User: One face of a DUF1893 domain-containing protein mixes exposed nonpolar side chains, charges and an open stretch of loop backbone. How can a helical minibinder suit all three?

The target: MSAYLQRLKLEGLSLLILKGGTPLFTSDEEGLRPLFDAITSSGLSVLEDTVVVDKIVGKAAALLISYFRAKEAHCIVLSMKAKEVLDRHGIQHYWEELTPTILNRTGTGICPFEQAVMDVDDPREGYERVGSTLKSLGILKNADDG

The starting binder, 91 residues: NRDQRELRRLARRIRRLARRLRRVAPRRFRKLRRDYRRALFTARWVLENWDELSPADRRALIASARRRARRFVRLARRALREAASGRSSDQ

Co-folded model of the target and the binder:
């Protein structure tokens, strides 16, 4: 088992991002928002060559991880579609459980983020689709400054 | 193939147990619907995508299907026992 995954579990986190062994981001919030927020708050160059430690990595998360060109990803759960993305973009990855895909909360269908990126191959487009999906679900607030 | 037959058997067992639980303890089944759907979906997905999976990915996904099936079976059996115990508590 990855020492990073042990740390994630012991600290009760859903996301941990490290650079040079130093934590840059932590979150105990489930879902894709924390990973998306790491990108918007830090930018791609800060996140490049990081170690991403994440509880659940579906295709949407894998596209984000590929977008900032992480060094490697350590996953408790990794989906087959996410694995394909990480392989394609040369991101080293480790996982405890491999699963077909990430389902929605009720288990009746594919998670909304997975739907949004179903046919996406380009990480930048994936980032844009995740952002749009977060807004449409009411998770991200629209700018109200106008 | 032996693994595919096992996955079909798992799917049938999951459905059979879910049907029994839904009939006997529908509120308890509602709490387990996600576990049921995840277990059933995993087994079916592997069968539907069998020819496109590498042998290593097949093994990993079968392990996941077994784990999710065992979890659902354990939870469903516990829920059935608790429902039966609640019905006999009038004695």
């Amino acid at each position: 088992m990855s020492a990073y995954l042990q740390r994630l579990k012991l600290e009760g986190l859903s996301l941990l991002i490290l650079k040079g062994g130093t934590p840059l981001f932590t979150s105990d919030e489930e879902g894709l928002r924390p990973l998306f927020d790491a990108i918007t708050s830090s930018g791609l160059s800060v996140l490049e060559d990081t170690v991403v430690v994440d509880k659940i990595v579906g295709k949407a998360a894998a596209l984000l991880i590929s977008y900032f060109r992480a060094k490697e990803a350590h996953c408790i759960v990794l989906s087959m579609k996410a694995k394909e993305v990480l392989d394609r973009h040369g991101i080293q990855h480790y996982w405890e459980e491999l699963t077909p895909t990430i389902l929605n909360r009720t288990g009746t269908g594919i998670c909304p983020f997975e739907q949004a990126v179903m046919d996406v191959d380009d990480p930048r487009e994936g980032y844009e689709r995740v952002g749009s999906t977060l807004k449409s679900l009411g998770i991200l607030k629209n700018a109200d400054d106008g | 193939n032996r693994d595919q037959r096992e996955l079909r058997r798992l799917a049938r067992r999951i459905r059979r147990l879910a049907r029994r639980l839904r009939r006997v303890a529908p509120r308890r089944f509602r709490k387990l619907r996600r576990d049921y759907r995840r277990a059933l979906f995993t087994a079916r997905w592997v069968l539907e995508n069998w020819d496109e999976l590498s042998p290593a990915d097949r093994r990993a996904l079968i392990a996941s299907a077994r784990r999710r099936a065992r979890r659902f079976v354990r939870l469903a059996r516990r829920a059935l026992r608790e429902a039966a115990s609640g019905r006999s508590s009038d004695q």

Expert: Its second and third helices face that site. All structures and outcomes here are computed predictions, untested by experiment. Mutations are always in the binder, and partners numbered 77 or higher are the target's. Each round builds on the baseline, the best design so far.

User: Arg67, in helix 3, forms a salt bridge with Glu97. How does Arg67 to Tyr change affinity?

Expert: It probably raises it, and joins the baseline. Tyrosine only grazes Glu97, so the contacts don't explain the gain.

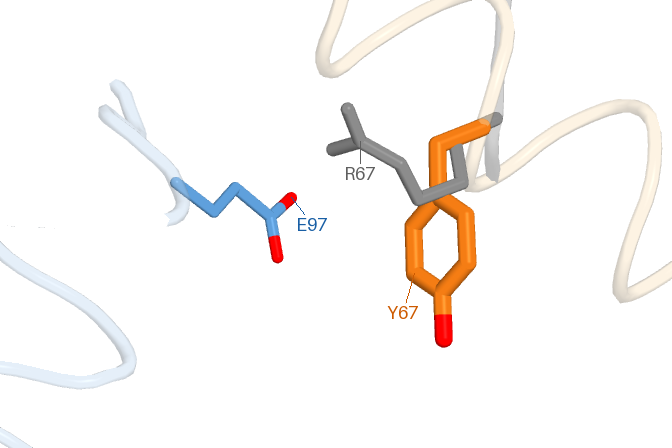
Arg67 to Tyr beside Glu97, with the old side chain gray, the new orange and target residues blue. In every panel, a dashed line is a polar contact in that particular model; a bond that most other predictions lack is treated as absent in the text.

User: Loop residue Leu53 brushes Met80, helix 3's Leu61 nestles against Met80, Leu98, Thr99 and Pro100, and Tyr67 grazes Glu97. With both leucines to His and Tyr67 to Trp, is the binder less sticky?

Expert: Yes, far less, as predicted. No reliable bound arrangement emerges. Polar histidine may suit Leu61's greasy patch poorly.

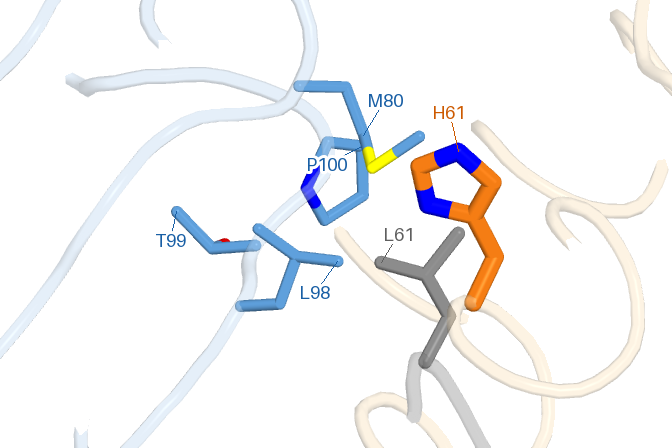
Leu61 to His near Met80, Leu98, Thr99 and Pro100.

User: Arg34, in helix 2, hydrogen-bonds to the backbone of Leu103, Asn104 and Arg105, and Leu61 covers its patch. Arg34 to Val with Leu61 to Ile: keep or toss?

Expert: Toss; predicted binding worsens sharply. Valine touches only Thr106, and isoleucine misses Leu98. Lost hydrogen bonds or altered branching could be responsible.

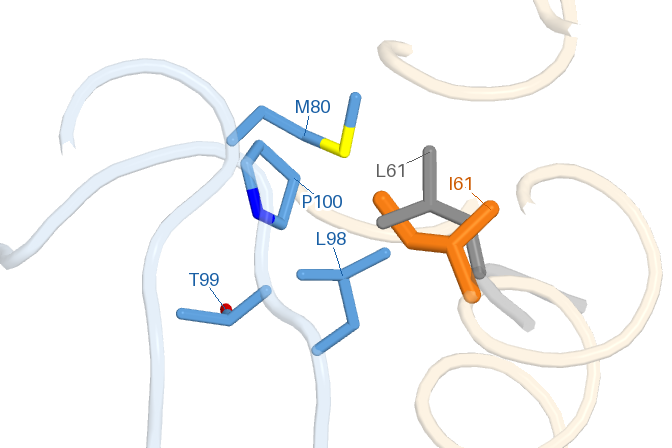
Leu61 to Ile near Met80, Leu98, Thr99 and Pro100.

User: Rate Arg34 to Lys alone, at that same loop, for affinity.

Expert: Null, most likely, so arginine stays. Lysine rests against Arg105 without the hydrogen bonds. They seem dispensable, which casts suspicion on Ile61 in the previous round.

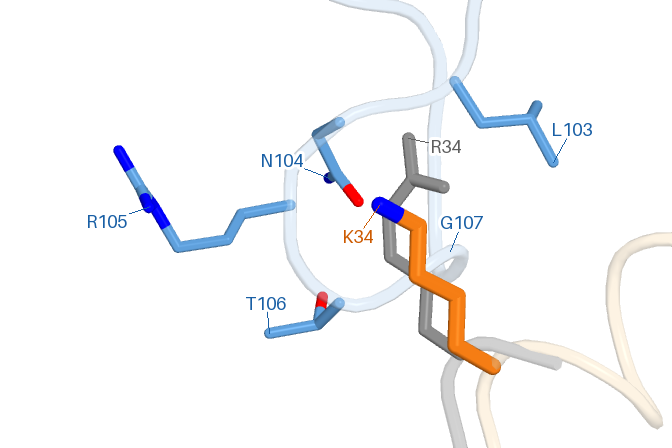
Arg34 to Lys along the loop from Leu103 to Gly107.

User: At those same loop, patch and Glu97 contacts, how do Arg34 to Leu, Leu61 to Gln and Tyr67 to Asn change affinity?

Expert: They probably lower it greatly, leaving no dependable complex. A polar amide at 61 is one plausible cause.

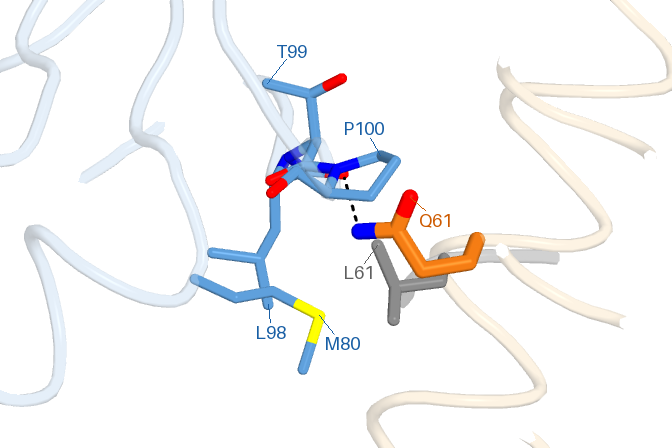
Leu61 to Gln near Met80, Leu98, Thr99 and Pro100.

User: Helix 2's Trp45 lies against Met80 and Pro100. In helix 3, Asp57 touches Met80 and pairs with Lys83, while Arg68 pairs with Glu97. Do Trp45 to Glu, Asp57 to Asn and Arg68 to Met make it less sticky?

Expert: Yes, much less in the model, with no convincing docking. Removing two salt-bridge partners and putting charge against nonpolar surface could each hurt.

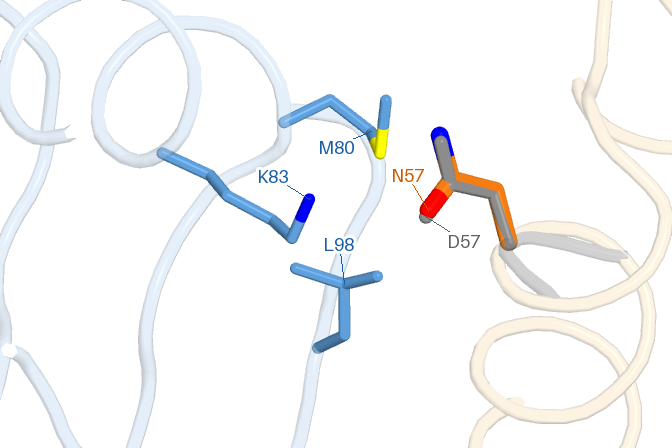
Asp57 to Asn near Met80, Lys83 and Leu98, overlaid on the earlier design's pose.

User: Arg34 holds the loop backbone, helix 2's Phe41 contacts Pro100, Thr101 and Leu103, and Trp45 covers Met80 and Pro100. Arg34 to His, Phe41 to Ile and Trp45 to Tyr: keep or toss?

Expert: Keep all three; predicted binding improves. His34 meets Leu103, Ile41 touches Pro100 and Leu103, and Tyr45 retains tryptophan's partners. The binder's Arg33 replaces Arg37 in bonding to Thr106's backbone and reaches Gly107 and Thr108. Smaller side chains may let helix 2 settle differently, but no single mutation can be credited.

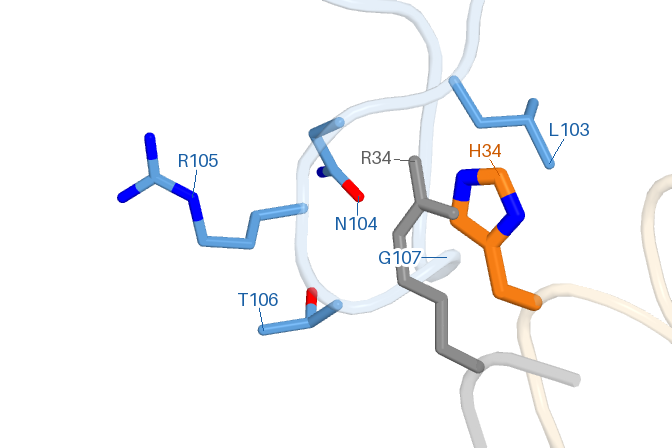
Arg34 to His along the loop from Leu103 to Gly107.

User: Ser64, in helix 3, hydrogen-bonds to Glu97 and Leu98's backbone. Rate Ser64 to Thr.

Expert: Null, most likely, so serine stays. Threonine keeps the backbone bond and touches Glu97 without bonding, suggesting that bond matters little.

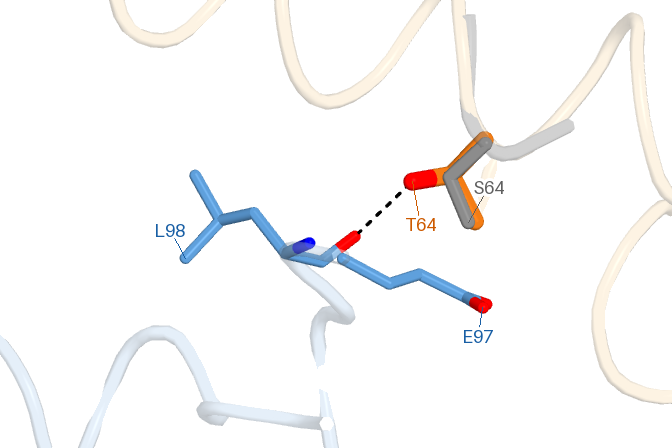
Ser64 to Thr beside Glu97 and Leu98.

User: Helix 2's Arg33 bonds to Thr106's backbone and lies along Gly107 and Thr108. How does Arg33 to Lys change affinity?

Expert: It probably lowers it. Lysine only skims Thr106 and Thr108, so positive charge apparently cannot replace arginine's broad, hydrogen-bonding tip.

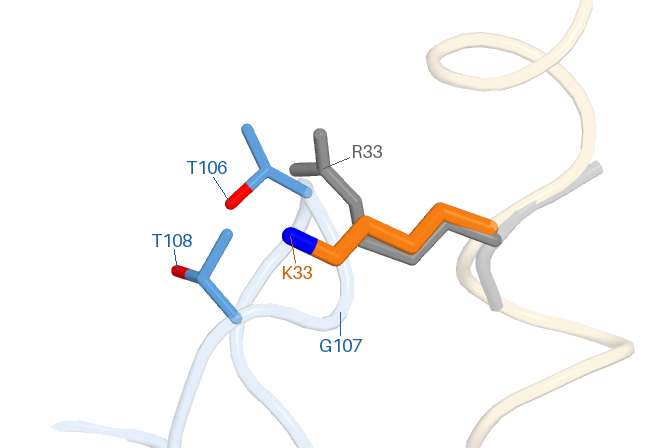
Arg33 to Lys beside Thr106, Gly107 and Thr108.

User: Arg33 holds that loop, Ile41 meets Pro100 and Leu103, and Asp57 pairs with Lys83. With Arg33 to Asn, Ile41 to Glu and Asp57 to Asn, is it less sticky?

Expert: Yes, the predicted drop is large. Asn33 keeps only the Thr106 bond, Glu41 hardly reaches Pro100, and Asn57 loses the salt bridge. Each loss may contribute.

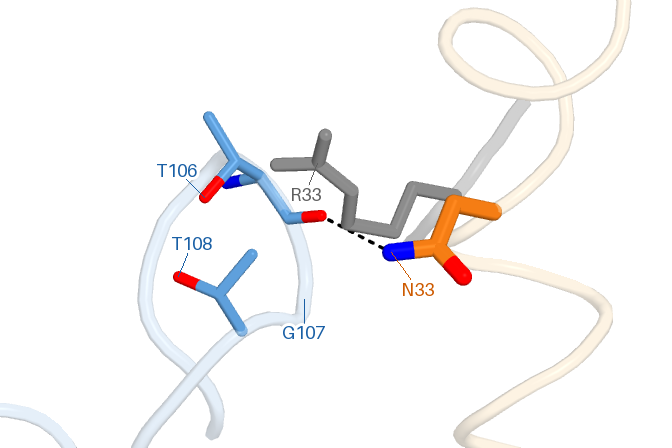
Arg33 to Asn beside Thr106, Gly107 and Thr108.

User: Ser64 still bonds to Glu97 and Leu98. Ser64 to Ala: keep or toss?

Expert: Either; predicted binding is about the same, and serine stays. Alanine touches Glu97 with neither hydrogen bond, so the hydroxyl looks optional.

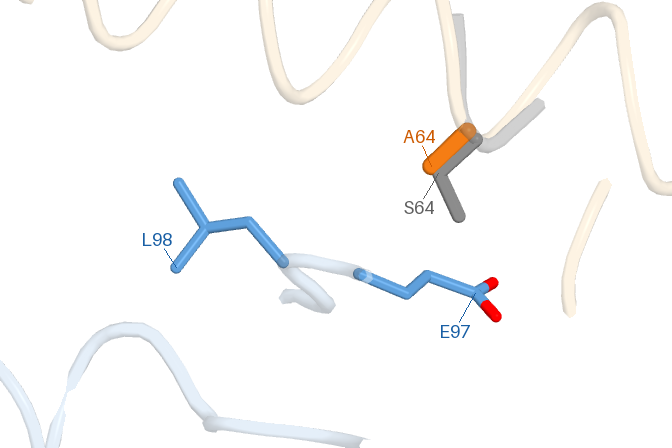
Ser64 to Ala beside Glu97 and Leu98.

User: Arg33 grips the loop, while Leu53 and Tyr67 graze Met80 and Glu97 respectively. Rate Arg33 to Leu, Leu53 to Val and Tyr67 to Glu.

Expert: Negative, most likely. Leu33 keeps Gly107 and Thr108 but cannot bond to Thr106, and the other two lose steady contact. Glu67 may also be repelled by Glu97.

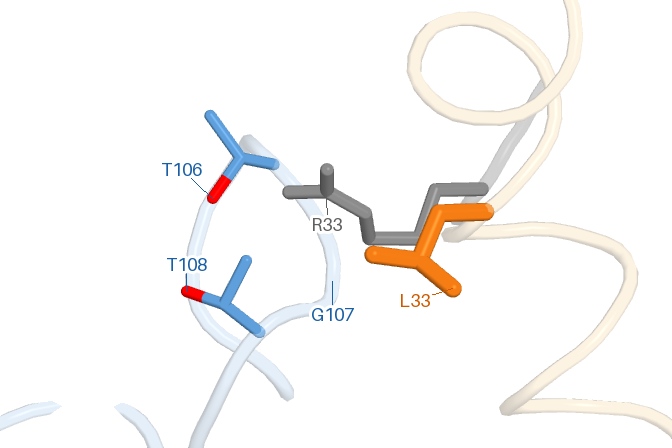
Arg33 to Leu beside Thr106, Gly107 and Thr108.

User: Arg33 sits on the loop, Asp57 pairs with Lys83 and Arg68 with Glu97. How do Arg33 to Thr, Asp57 to Glu and Arg68 to Lys change affinity?

Expert: They probably lower it steeply. Both salt bridges survive, but Thr33 loses the loop and the longer Glu57 approaches the target's Asp87. Lost contact and charge repulsion are plausible causes.

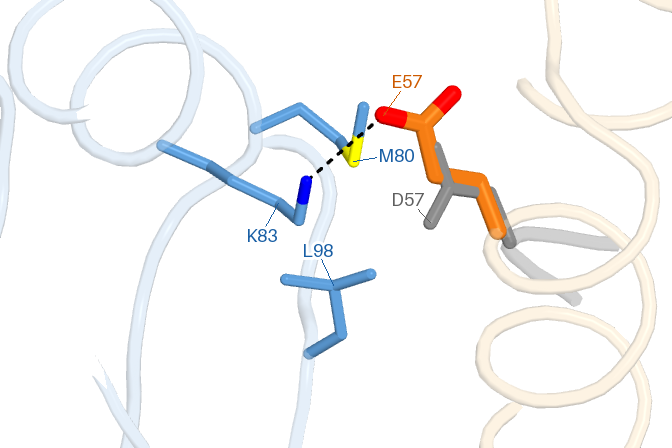
Asp57 to Glu near Met80, Lys83 and Leu98.

User: Leu53 brushes Met80, and Asp57 meets Lys83 and Leu98. Do Leu53 to Lys and Asp57 to Ser make it less sticky?

Expert: Yes, far less by prediction, and no trustworthy complex forms. Removing an acid and adding a base near Lys83 may turn attraction into repulsion.

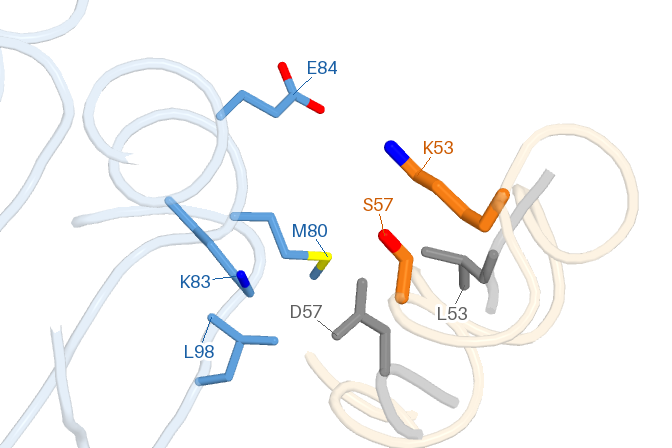
Asp57 to Ser and Leu53 to Lys near Met80, Lys83, Glu84 and Leu98.

User: Helix 2's Arg38 touches Val77 and pairs with Glu97, Ile41 meets Pro100 and Leu103, and helix 3's Ala56 has no steady partner. Arg38 to Tyr, Ile41 to Phe and Ala56 to Arg: keep or toss?

Expert: Toss; predicted binding worsens. Tyr38 reaches Thr99 and bonds to Leu103's backbone, Phe41 adds Thr101, and Arg56 skims Trp95. These gains may not repay the lost salt bridge.

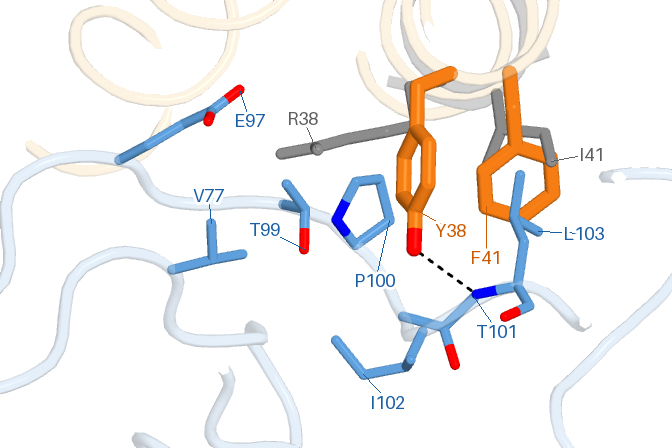
Arg38 to Tyr and Ile41 to Phe near Val77, Glu97 and the stretch from Thr99 to Leu103.

User: Rate Ile41 to Gln alone, against Pro100 and Leu103.

Expert: Negative, most likely. Glutamine trades both contacts for a hydrogen bond to Thr101, suggesting nonpolar contact is worth more here.

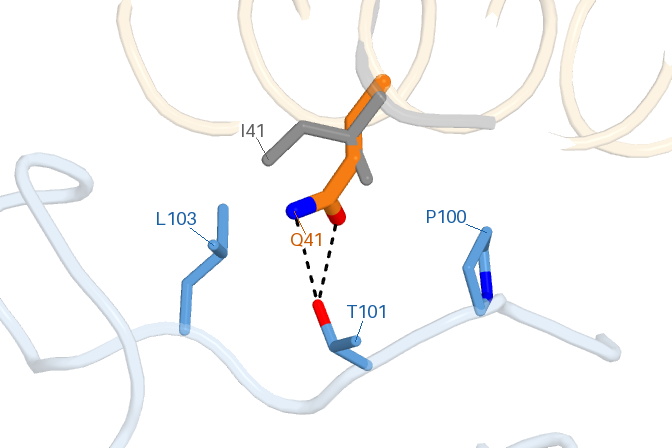
Ile41 to Gln near Pro100, Thr101 and Leu103.

User: Helix 2's Arg37 grazes Leu103 and Gly107, and Ser64 bonds to Glu97 and Leu98. How do Arg37 to Met and Ser64 to Thr change affinity?

Expert: They probably raise it, and both enter the baseline. Met37 touches the same residues lightly, Thr64 keeps the Leu98 bond, and Ile41 loses Pro100. Thr64 alone was neutral, implicating methionine or the combination, though the contacts don't show why.

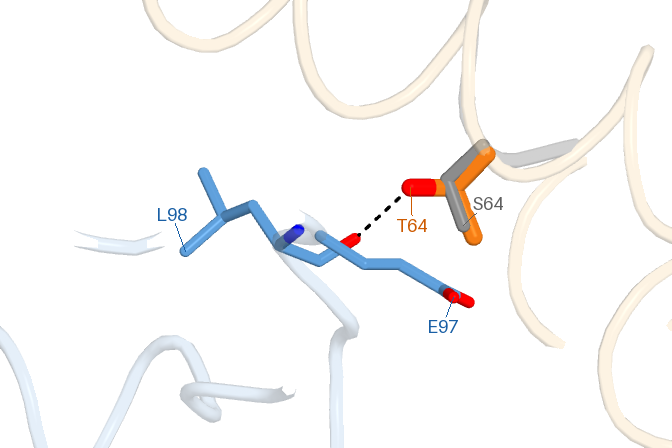
Ser64 to Thr beside Glu97 and Leu98.

User: Arg38 pairs with Glu97, Ile41 touches Leu103 and Tyr67 grazes Glu97. With Arg38 to Lys, Ile41 to Leu and Tyr67 to Leu, is it less sticky?

Expert: Yes, much less, as modelled. Leu41 keeps Leu103, but Leu67 loses contact and Lys38 only brushes Leu103. The missing salt bridge is again a suspect.

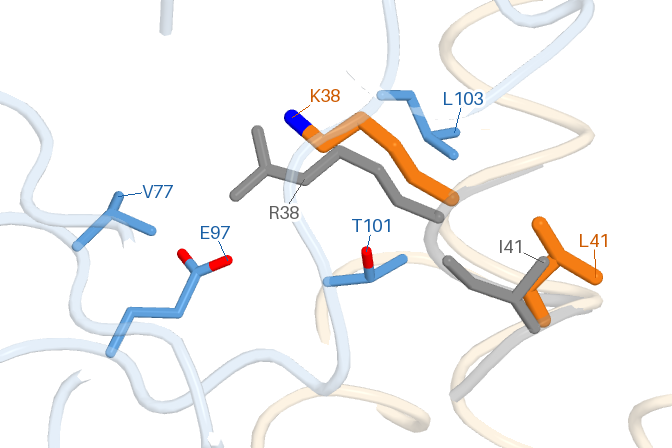
Ile41 to Leu and Arg38 to Lys near Val77, Glu97, Thr101 and Leu103.

User: Arg33 lies along Gly107 and Thr108, and Leu61 covers its patch. Arg33 to Gln with Leu61 to Gln: keep or toss?

Expert: Toss; predicted binding falls sharply, with no credible bound structure. Polarity on the nonpolar patch and a shorter reach toward the loop may both cost.

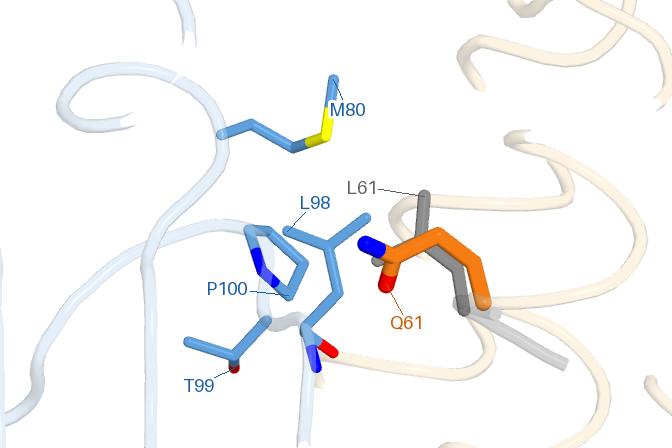
Leu61 to Gln near Met80, Leu98, Thr99 and Pro100, overlaid on the earlier design's pose.

User: Which design comes out best?

Expert: The one carrying His34, Met37, Ile41, Tyr45, Thr64 and Tyr67. It is predicted to bind far better than the start, with a confidently modelled interface.

Its sequence: NRDQRELRRLARRIRRLARRLRRVAPRRFRKLRHDYMRALITARYVLENWDELSPADRRALIATARYRARRFVRLARRALREAASGRSSDQ

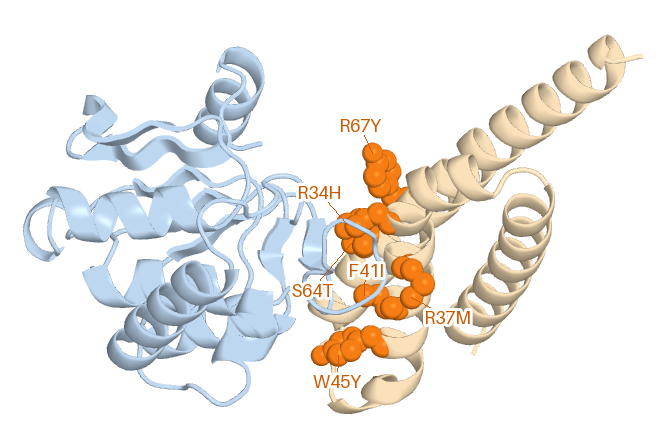
The final complex, with the target pale blue, the binder pale orange and side chains that differ from the start as orange spheres.

User: So what does this target want?

Expert: The predictions favor a nonpolar center, with Leu61 and Tyr45 over the target's Met80 and Pro100, and Ile41 against Leu103. Around it they favor Asp57 opposite Lys83, Arg38 and Arg68 opposite Glu97, and Arg33 along the loop at Gly107 and Thr108. Position 64 accepts serine, threonine or alanine, 34 needn't be arginine, and uncharged residues suit 37 and 67, where methionine and tyrosine serve.

They disfavor polar residues at 41 and shorter or lysine replacements at 33. Every variant altering Leu61, Asp57, Arg38 or Arg68 also fares worse, although always alongside other mutations, so their individual importance remains an inference.